The target is a hemerythrin domain-containing protein from Actinomycetes: MDTADSPTAAESGAVHRVTALSHQLVEVHLWLRDQLDLLRSDPVPALGGPADASPADVPPDPAATLRAHCLSFCAAVDRHHGSEDTAVFPALADREPRLRPVLDQLAHDHVIVAAILERVAELASRLHDDPATRTSDIRGELDGLAVILESHFRYEERTITDALDQLGRDGTLGPAAFDPRVRPAAP

The starting design is a 63-residue minibinder: SKEEAKAAFLERLLEEVEVAKKRGKKNTIKAIIKYLLYFGKEFKMNPSKIKKIYKKILKILKK

Predicted structure:
């Protein structure tokens, strides 16, 4: 057998079976929380802020920056929830039917979040028409969204993580269920 | 069921109002109230239930 222990680095490369899907979920949620916090800052500082303090090379348009970050954030959340709705939640429901009421609640949260994100995207798309009013409206939407997403993330993390990790060990979803590229969609 | 999911969501909103009040986040509470009214219409929730939740929010804010 198994002197195959020699290629420990190769075993690290195959570690996707060991990498808990619950850890991937928590990491995506932490990233989304951070992105939302950055968007709620005034101005949006971490992406084009004082680090570009060269006067001649300062990013020229705060409204365009806010618009781009809002649309990118909306897309990232939609992609994350879409993957859950179409792949992860059905697989969990098949494996653990007792979770169906919990998954129903999570899916309904996604509908509510999507409605808010649709309003944010609409406001952001017309931001240059009335920047002061639209920015204020966007901030209001994001403040409420932050509460809803935090409640949603905590509920999800406390209710499905054990089943999610078992599903990952079974190989049904594999590590691609929470595609690492979701995180590279960061600004 | 969808009705149970809607009810659970509304109960979780009350918890978030308490946290926001504790932290002095008045704009957050205003946003939650706006969403309560918006979602009541958008998802055709019973207006009586929405009013009951709104009254509970006001009660939390008075403490």
């Amino acid at each position: 057998m198994d002197t195959a222990d020699s290629p420990t680095a190769a075993e690290s490369g195959a570690v996707h079976r060991v990498t808990a899907l619950s850890h991937q979920l928590v990491e995506v949620h932490l990233w989304l929380r951070d992105q939302l916090d950055l968007l709620r800052s005034d101005p949006v500082p971490a992406l084009g802020g004082p680090a570009d303090a060269s006067p001649a090379d300062v990013p020229p348009d705060p409204a365009a920056t806010l618009r781009a970050h809002c649309l990118s954030f909306c897309a990232a959340v939609d992609r994350h929830h879409g993957s859950e709705d179409t792949a992860v939640f059905p697989a969990l429901a098949d494996r653990e039917p007792r979770l169906r009421p919990v998954l129903d609640q999570l899916a309904h949260d996604h509908v509510i979040v999507a409605a808010i994100l649709e309003r944010v995207a609409e406001l952001a798309s017309r931001l240059h028409d009335d920047p002061a009013t639209r920015t204020s409206d966007i901030r209001g939407e994001l403040d409420g969204l932050a509460v809803i997403l935090e409640s949603h993330f905590r509920y999800e993390e406390r209710t499905i993580t054990d089943a999610l990790d078992q599903l990952g060990r079974d190989g049904t979803l594999g590590p691609a269920a929470f595609d690492p590229r979701v995180r590279p969609a960061a600004p | 069921s969808k009705e149970e999911a809607k009810a659970a969501f509304l109960e979780r909103l009350l918890e978030e109002v308490e946290v926001a009040k504790k932290r002095g986040k008045k704009n957050t509470i205003k946003a939650i109230i706006k969403y309560l009214l918006y979602f009541g219409k958008e998802f055709k929730m019973n207006p009586s239930k929405i009013k009951k939740i709104y009254k509970k929010i006001l009660k939390i804010l008075k403490k």

The target site is helical. It combines a nonpolar patch (V111, I112, I116, G144, V147, I148) with polar and charged residues such as Q105, H108, D109, E141 and R154. Helices 1 and 2 of the binder lie against it. All structures and binding effects here are computed estimates that experiments would have to confirm. Each binder mutant is compared with the baseline, the best design so far.

We begin on helix 1 with R12A and E16Q. Binder R12 forms a salt bridge with target D109, hydrogen-bonds to S151 and rests against Y155. Binder E16 pairs with target R154 and touches V147 and S151. Predicted binding is much weaker, with no reliable bound arrangement. Losing both charge pairs is a plausible cause, though their effects cannot be separated.

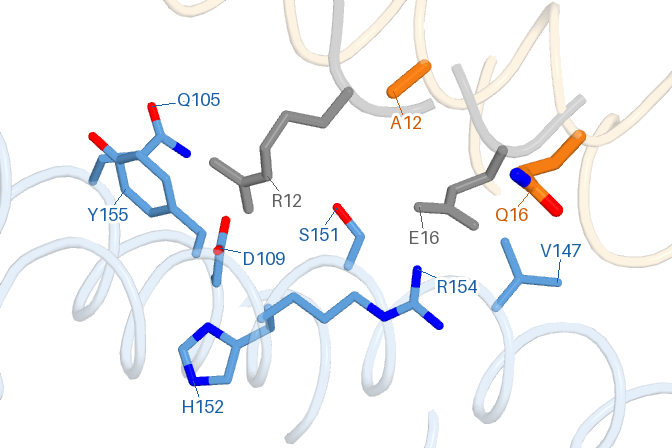
R12A and E16Q near target D109, S151 and R154, with old side chains gray, new ones orange and target residues blue. Each close-up shows one of several predicted models, with close polar atoms joined by dashes; the discussion ignores those that don't recur across predictions.

R12K alone changes the partner of target D109 while keeping its positive charge. This gives much weaker predicted binding and an uncertain placement. Charge is apparently not enough: lysine lacks arginine's flat guanidinium group, which can donate hydrogen bonds in several directions.

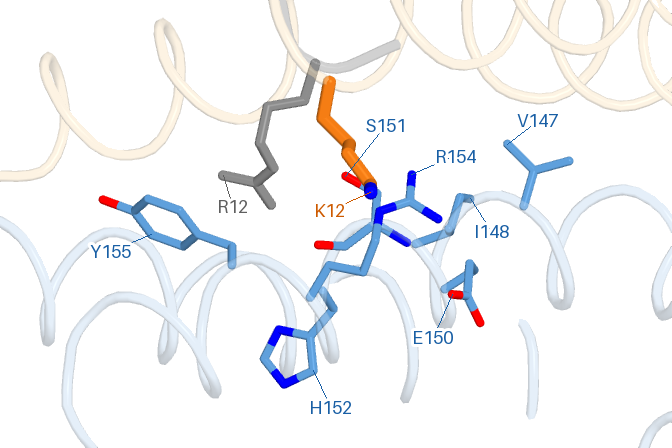
R12K overlaid on the baseline pose, near target S151, H152 and Y155.

The next mutant combines L13F and F39S. Binder L13 only grazes target I148, while F39, on helix 2, lies against target I112 and I116. Predicted binding weakens, and the docking is unresolved. Serine may leave the isoleucines uncovered, or the larger residue at 13 may crowd the interface.

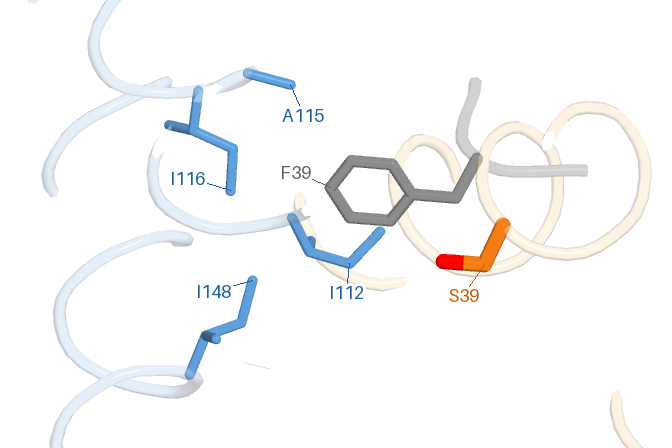
F39S beside target I112, A115, I116 and I148.

S1N alters the binder's N-terminal loop, where serine brushes target D104. Predicted binding is essentially unchanged. Asparagine makes the same marginal contact, and the baseline keeps S1.

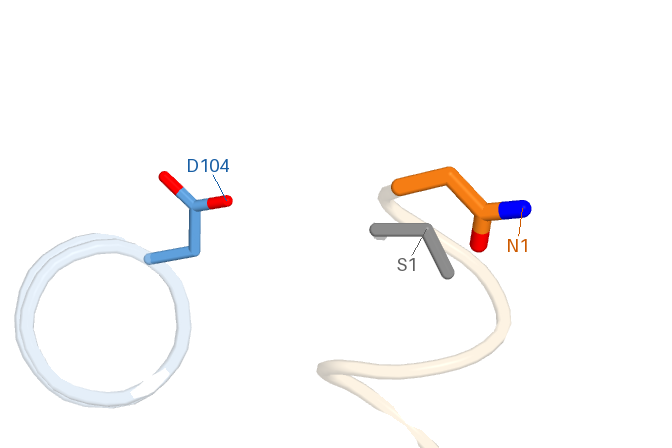
S1N beside target D104.

F9Q and Y35F change an aromatic residue on each helix. Binder F9 covers target I112 and I148. Binder Y35 lies against target I116, E141 and G144, hydrogen-bonding to both the side chain and backbone of E141. Binding is predicted to be far weaker, without a dependable pose. A polar amide on the isoleucines, the loss of the tyrosine hydroxyl, or both could be responsible.

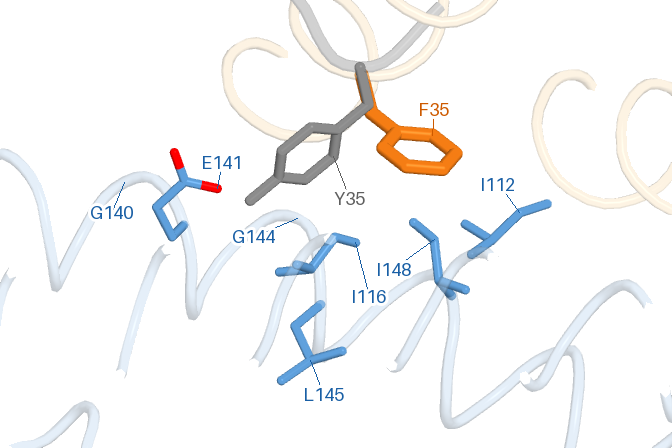
Y35F overlaid on the baseline pose, near target I116, E141 and G144.

E16F with Y35K replaces the partners of target R154 and E141, respectively. Predicted binding is much weaker, and the new contacts cannot be assigned. Phenylalanine cannot form a salt bridge, and lysine, although opposite in charge to E141, probably fills the ring's space poorly.

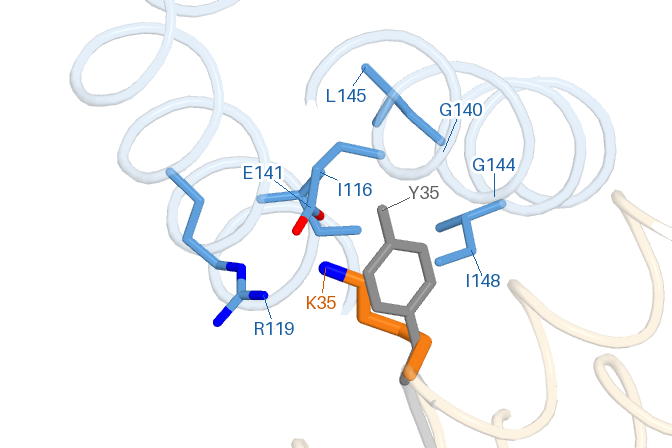
Y35K overlaid on the baseline pose, near target I116, R119 and E141.

F9R and E16M change the ring on target I112 and I148 and the acid paired with target R154. The result is far weaker predicted binding, with no settled position for the binder. Burying a charge among isoleucines is likely costly, and the missing salt bridge may add to that.

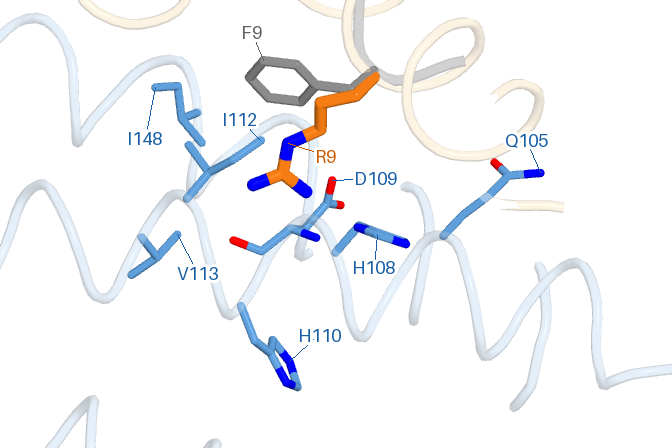
F9R overlaid on the baseline pose, near target H108, D109, I112 and I148.

E16L changes only the glutamate that contacts target V147, S151 and R154. Predicted binding is weaker, and the pose is uncertain. Leucine could suit a neighboring valine but cannot pair with arginine, which suggests that the carboxylate matters here.

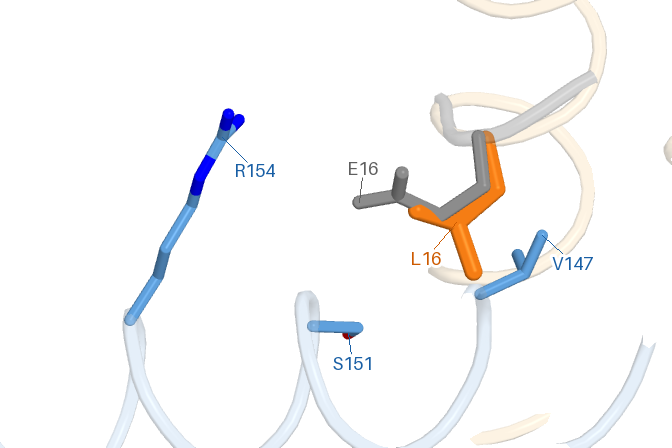
E16L beside target V147, S151 and R154.

Now consider K6D with Y38F. Binder K6, on helix 1, has no persistent target contact, and Y38, on helix 2, leans on target R119. Predicted binding is much stronger, and this mutant becomes the baseline. D6 hydrogen-bonds to target H108, while F38 reaches target I116 as well as R119. Elsewhere, binder L13 settles against target I148, binder E15 pairs with target R158, and binder K34 is no longer near the like-charged target R119. Binder A5 and A8 lose their packing against target Q105, though the A5 backbone gains a hydrogen bond to it. Both a new polar contact and better nonpolar coverage may contribute, so neither substitution can take sole credit.

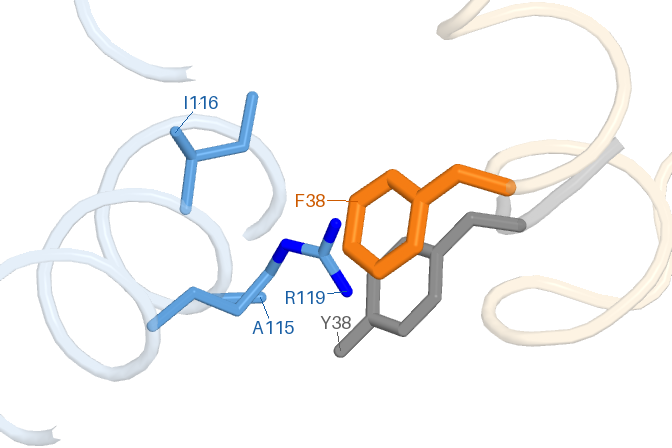
Y38F beside target A115, I116 and R119.

D6L and F9I replace two residues that now touch target H108, with F9 also covering target I112 and I148. Predicted binding becomes much weaker, and no trustworthy complex emerges. Leucine cannot keep aspartate's hydrogen bond, and isoleucine may not span the surface that the ring covers.

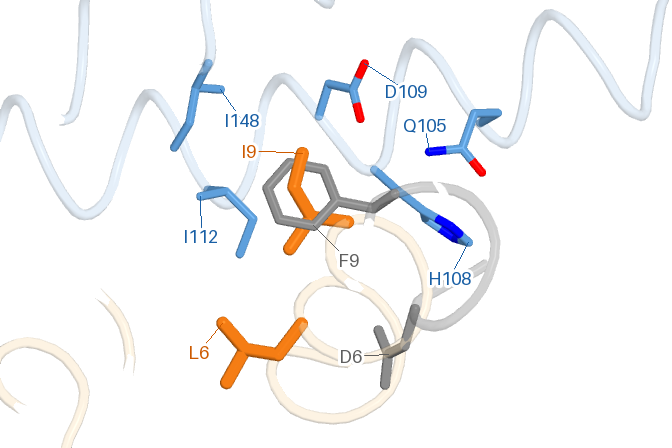
D6L and F9I near target H108, I112 and I148.

R12Q with E16K revisits the salt bridges to target D109 and R154. This pair is predicted to bind far more weakly, and its placement is unclear. Glutamine removes one charge pair, while lysine would face a positive arginine, probably turning attraction into repulsion.

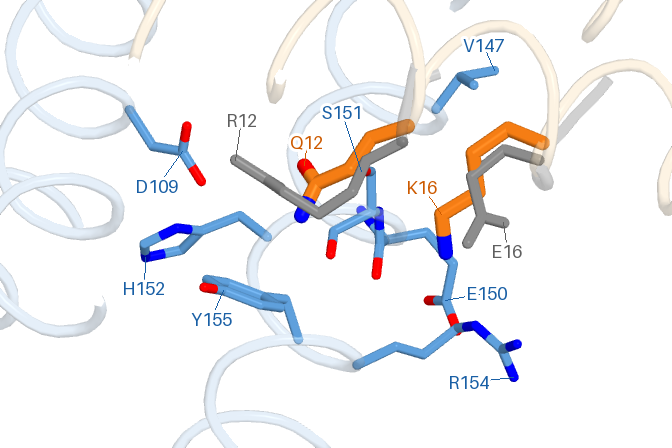
R12Q and E16K overlaid on the baseline pose, near target D109, E150 and R154.

A5R lengthens a helix 1 residue that touches target H108 and hydrogen-bonds through its backbone to target Q105. Predicted binding is stronger, so R5 is carried forward. It keeps those contacts and adds packing against target D104 and Q105. Binder R12 also gains a hydrogen bond to the backbone of target S151, and binder F39 regains contact with target I112. R5 forms no salt bridge, so the benefit more likely comes from its reach.

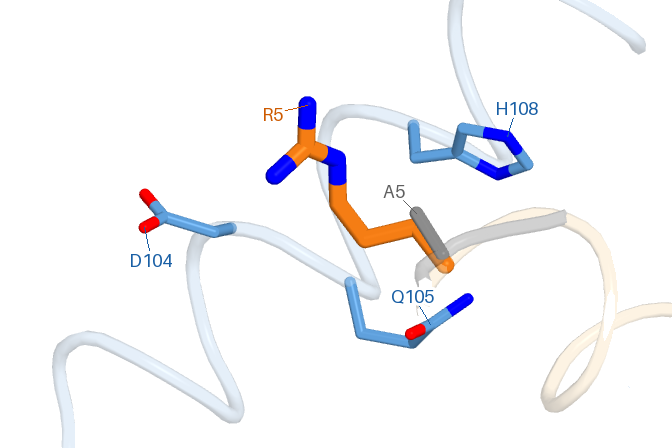
A5R beside target D104, Q105 and H108.

One turn along the helix, A8N replaces an alanine that just skims target Q105. Predicted binding stays about level, and the baseline keeps A8. Asparagine sits more closely against Q105, but binder F9 loses contact with target H108, perhaps an even trade.

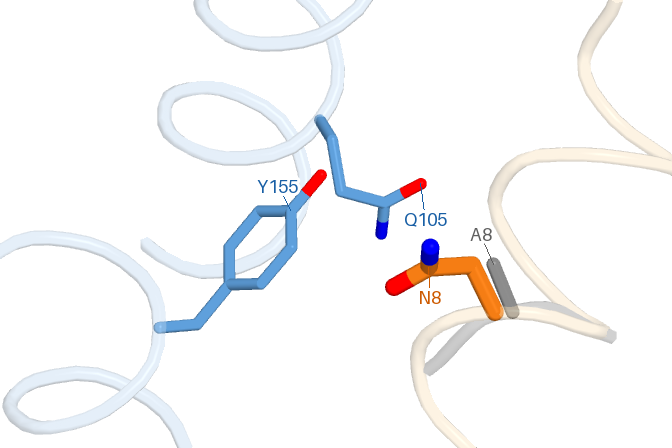
A8N beside target Q105 and Y155.

R5K is then combined with A8N, changing the arginine on target D104, Q105 and H108 and the alanine near Q105. There is no appreciable change in predicted binding, and the baseline stands. K5 reproduces arginine's contacts, N8 meets target Q105, and binder F9 again leaves target H108. Added contacts from binder E15 to target R154, and from binder I32 to target G144 and I148, bring no net benefit. Position 5 seems to accept either long basic side chain, unlike position 12.

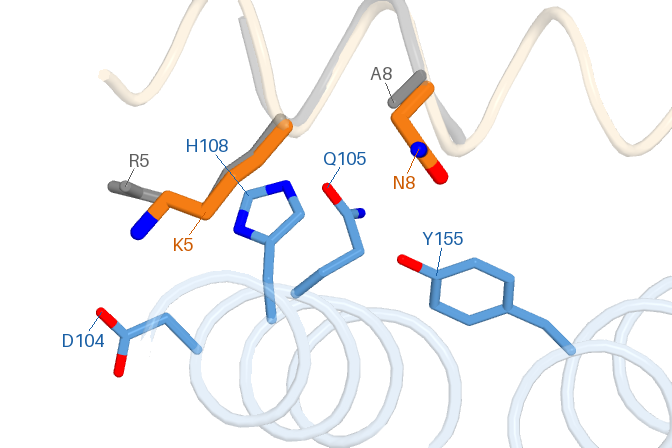
R5K and A8N near target D104, Q105 and H108.

F9I on its own replaces the ring lying against target H108, I112 and I148. Predicted binding is much weaker. The binder adopts a different pose, in which I9 touches target V147 instead. Nonpolar character alone appears insufficient, as the shorter, branched side chain probably cannot fill the same space.

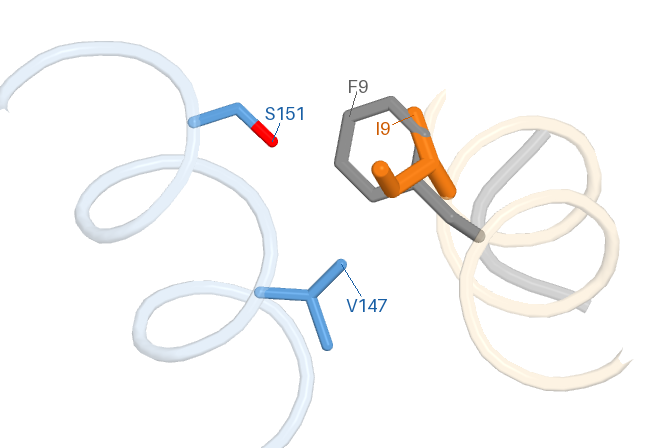
F9I near target V147 and S151, with the baseline binder overlaid on the mutant's pose.

Another mutant pairs A8N, beside target Q105, with T28D on helix 2, where threonine touches target V147. Predicted binding strengthens, and both substitutions enter the baseline. N8 rests against Q105. D28 keeps the V147 contact and forms a salt bridge with target R40, although it also lies against the like-charged target D143. Binder L13 and I32 gain contacts with target V147 and G144, respectively. Against that, binder E16 nears the acidic target E150, binder E15 loses target R158, and binder R12 loses its bond to the target S151 backbone. Since A8N alone makes little difference, T28D probably drives the gain, plausibly through its salt bridge.

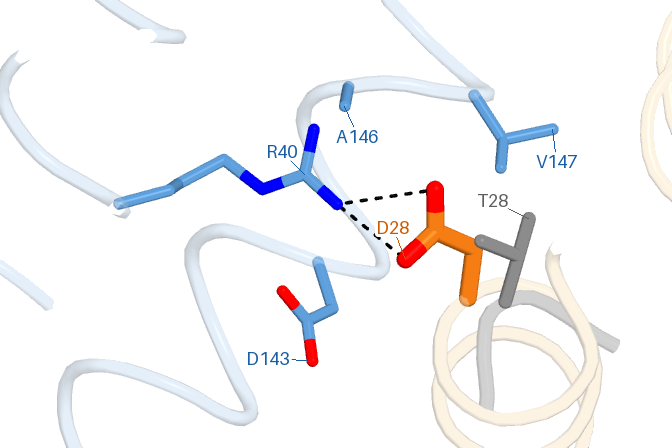
T28D beside target R40, D143 and V147.

D28E lengthens the acid that contacts target R40, D143 and V147. Predicted binding holds about steady, so D28 stays. Glutamate retains the salt bridge and touches the same residues, while binder E16 loses contact with target V147. Either acid seems able to reach R40.

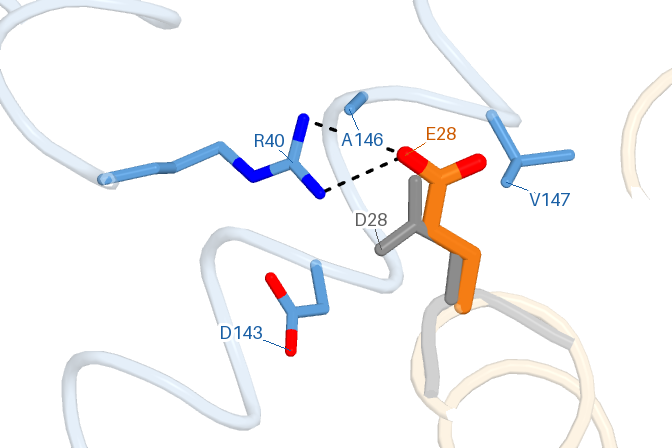
D28E beside target R40, D143 and V147.

The best design overall carries A5R, K6D, A8N, T28D and Y38F, and its predicted binding is much stronger than that of the start. Its sequence is: SKEERDANFLERLLEEVEVAKKRGKKNDIKAIIKYLLFFGKEFKMNPSKIKKIYKKILKILKK

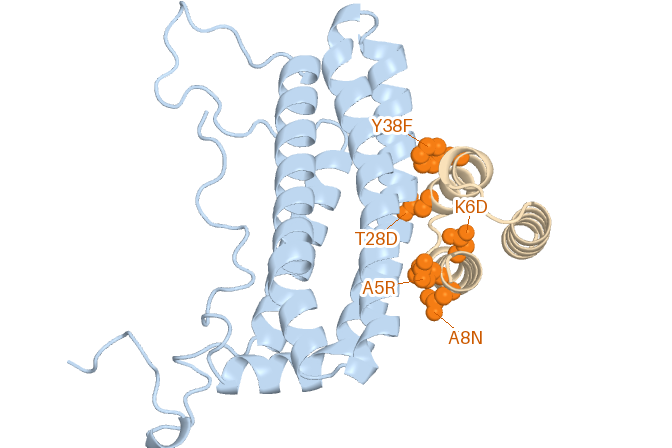
The final complex, with the target pale blue, the binder pale orange and side chains that differ from the start as orange spheres.

For this target, the predictions favor an aromatic center bordered by matched charges. Binder position 9 calls for phenylalanine over target I112 and I148, position 12 for arginine against target D109, and position 16 for glutamate against target R154. Binder Y35, F38 and F39 extend the covered surface, with Y35 also bonding to target E141, although the evidence for these comes only from paired substitutions.

Around that center, the predictions favor a long basic residue at binder position 5, an acid at 28 facing target R40, and aspartate at 6 facing target H108, in combination with F38. The substitutions tried at positions 1 and 8 matter little alone. The predictions disfavor removing or reversing the charges at 12 and 16, and designs that put polar side chains on the target's isoleucines. They also caution against seemingly conservative swaps such as R12K and F9I, which preserve charge or hydrophobicity but change shape.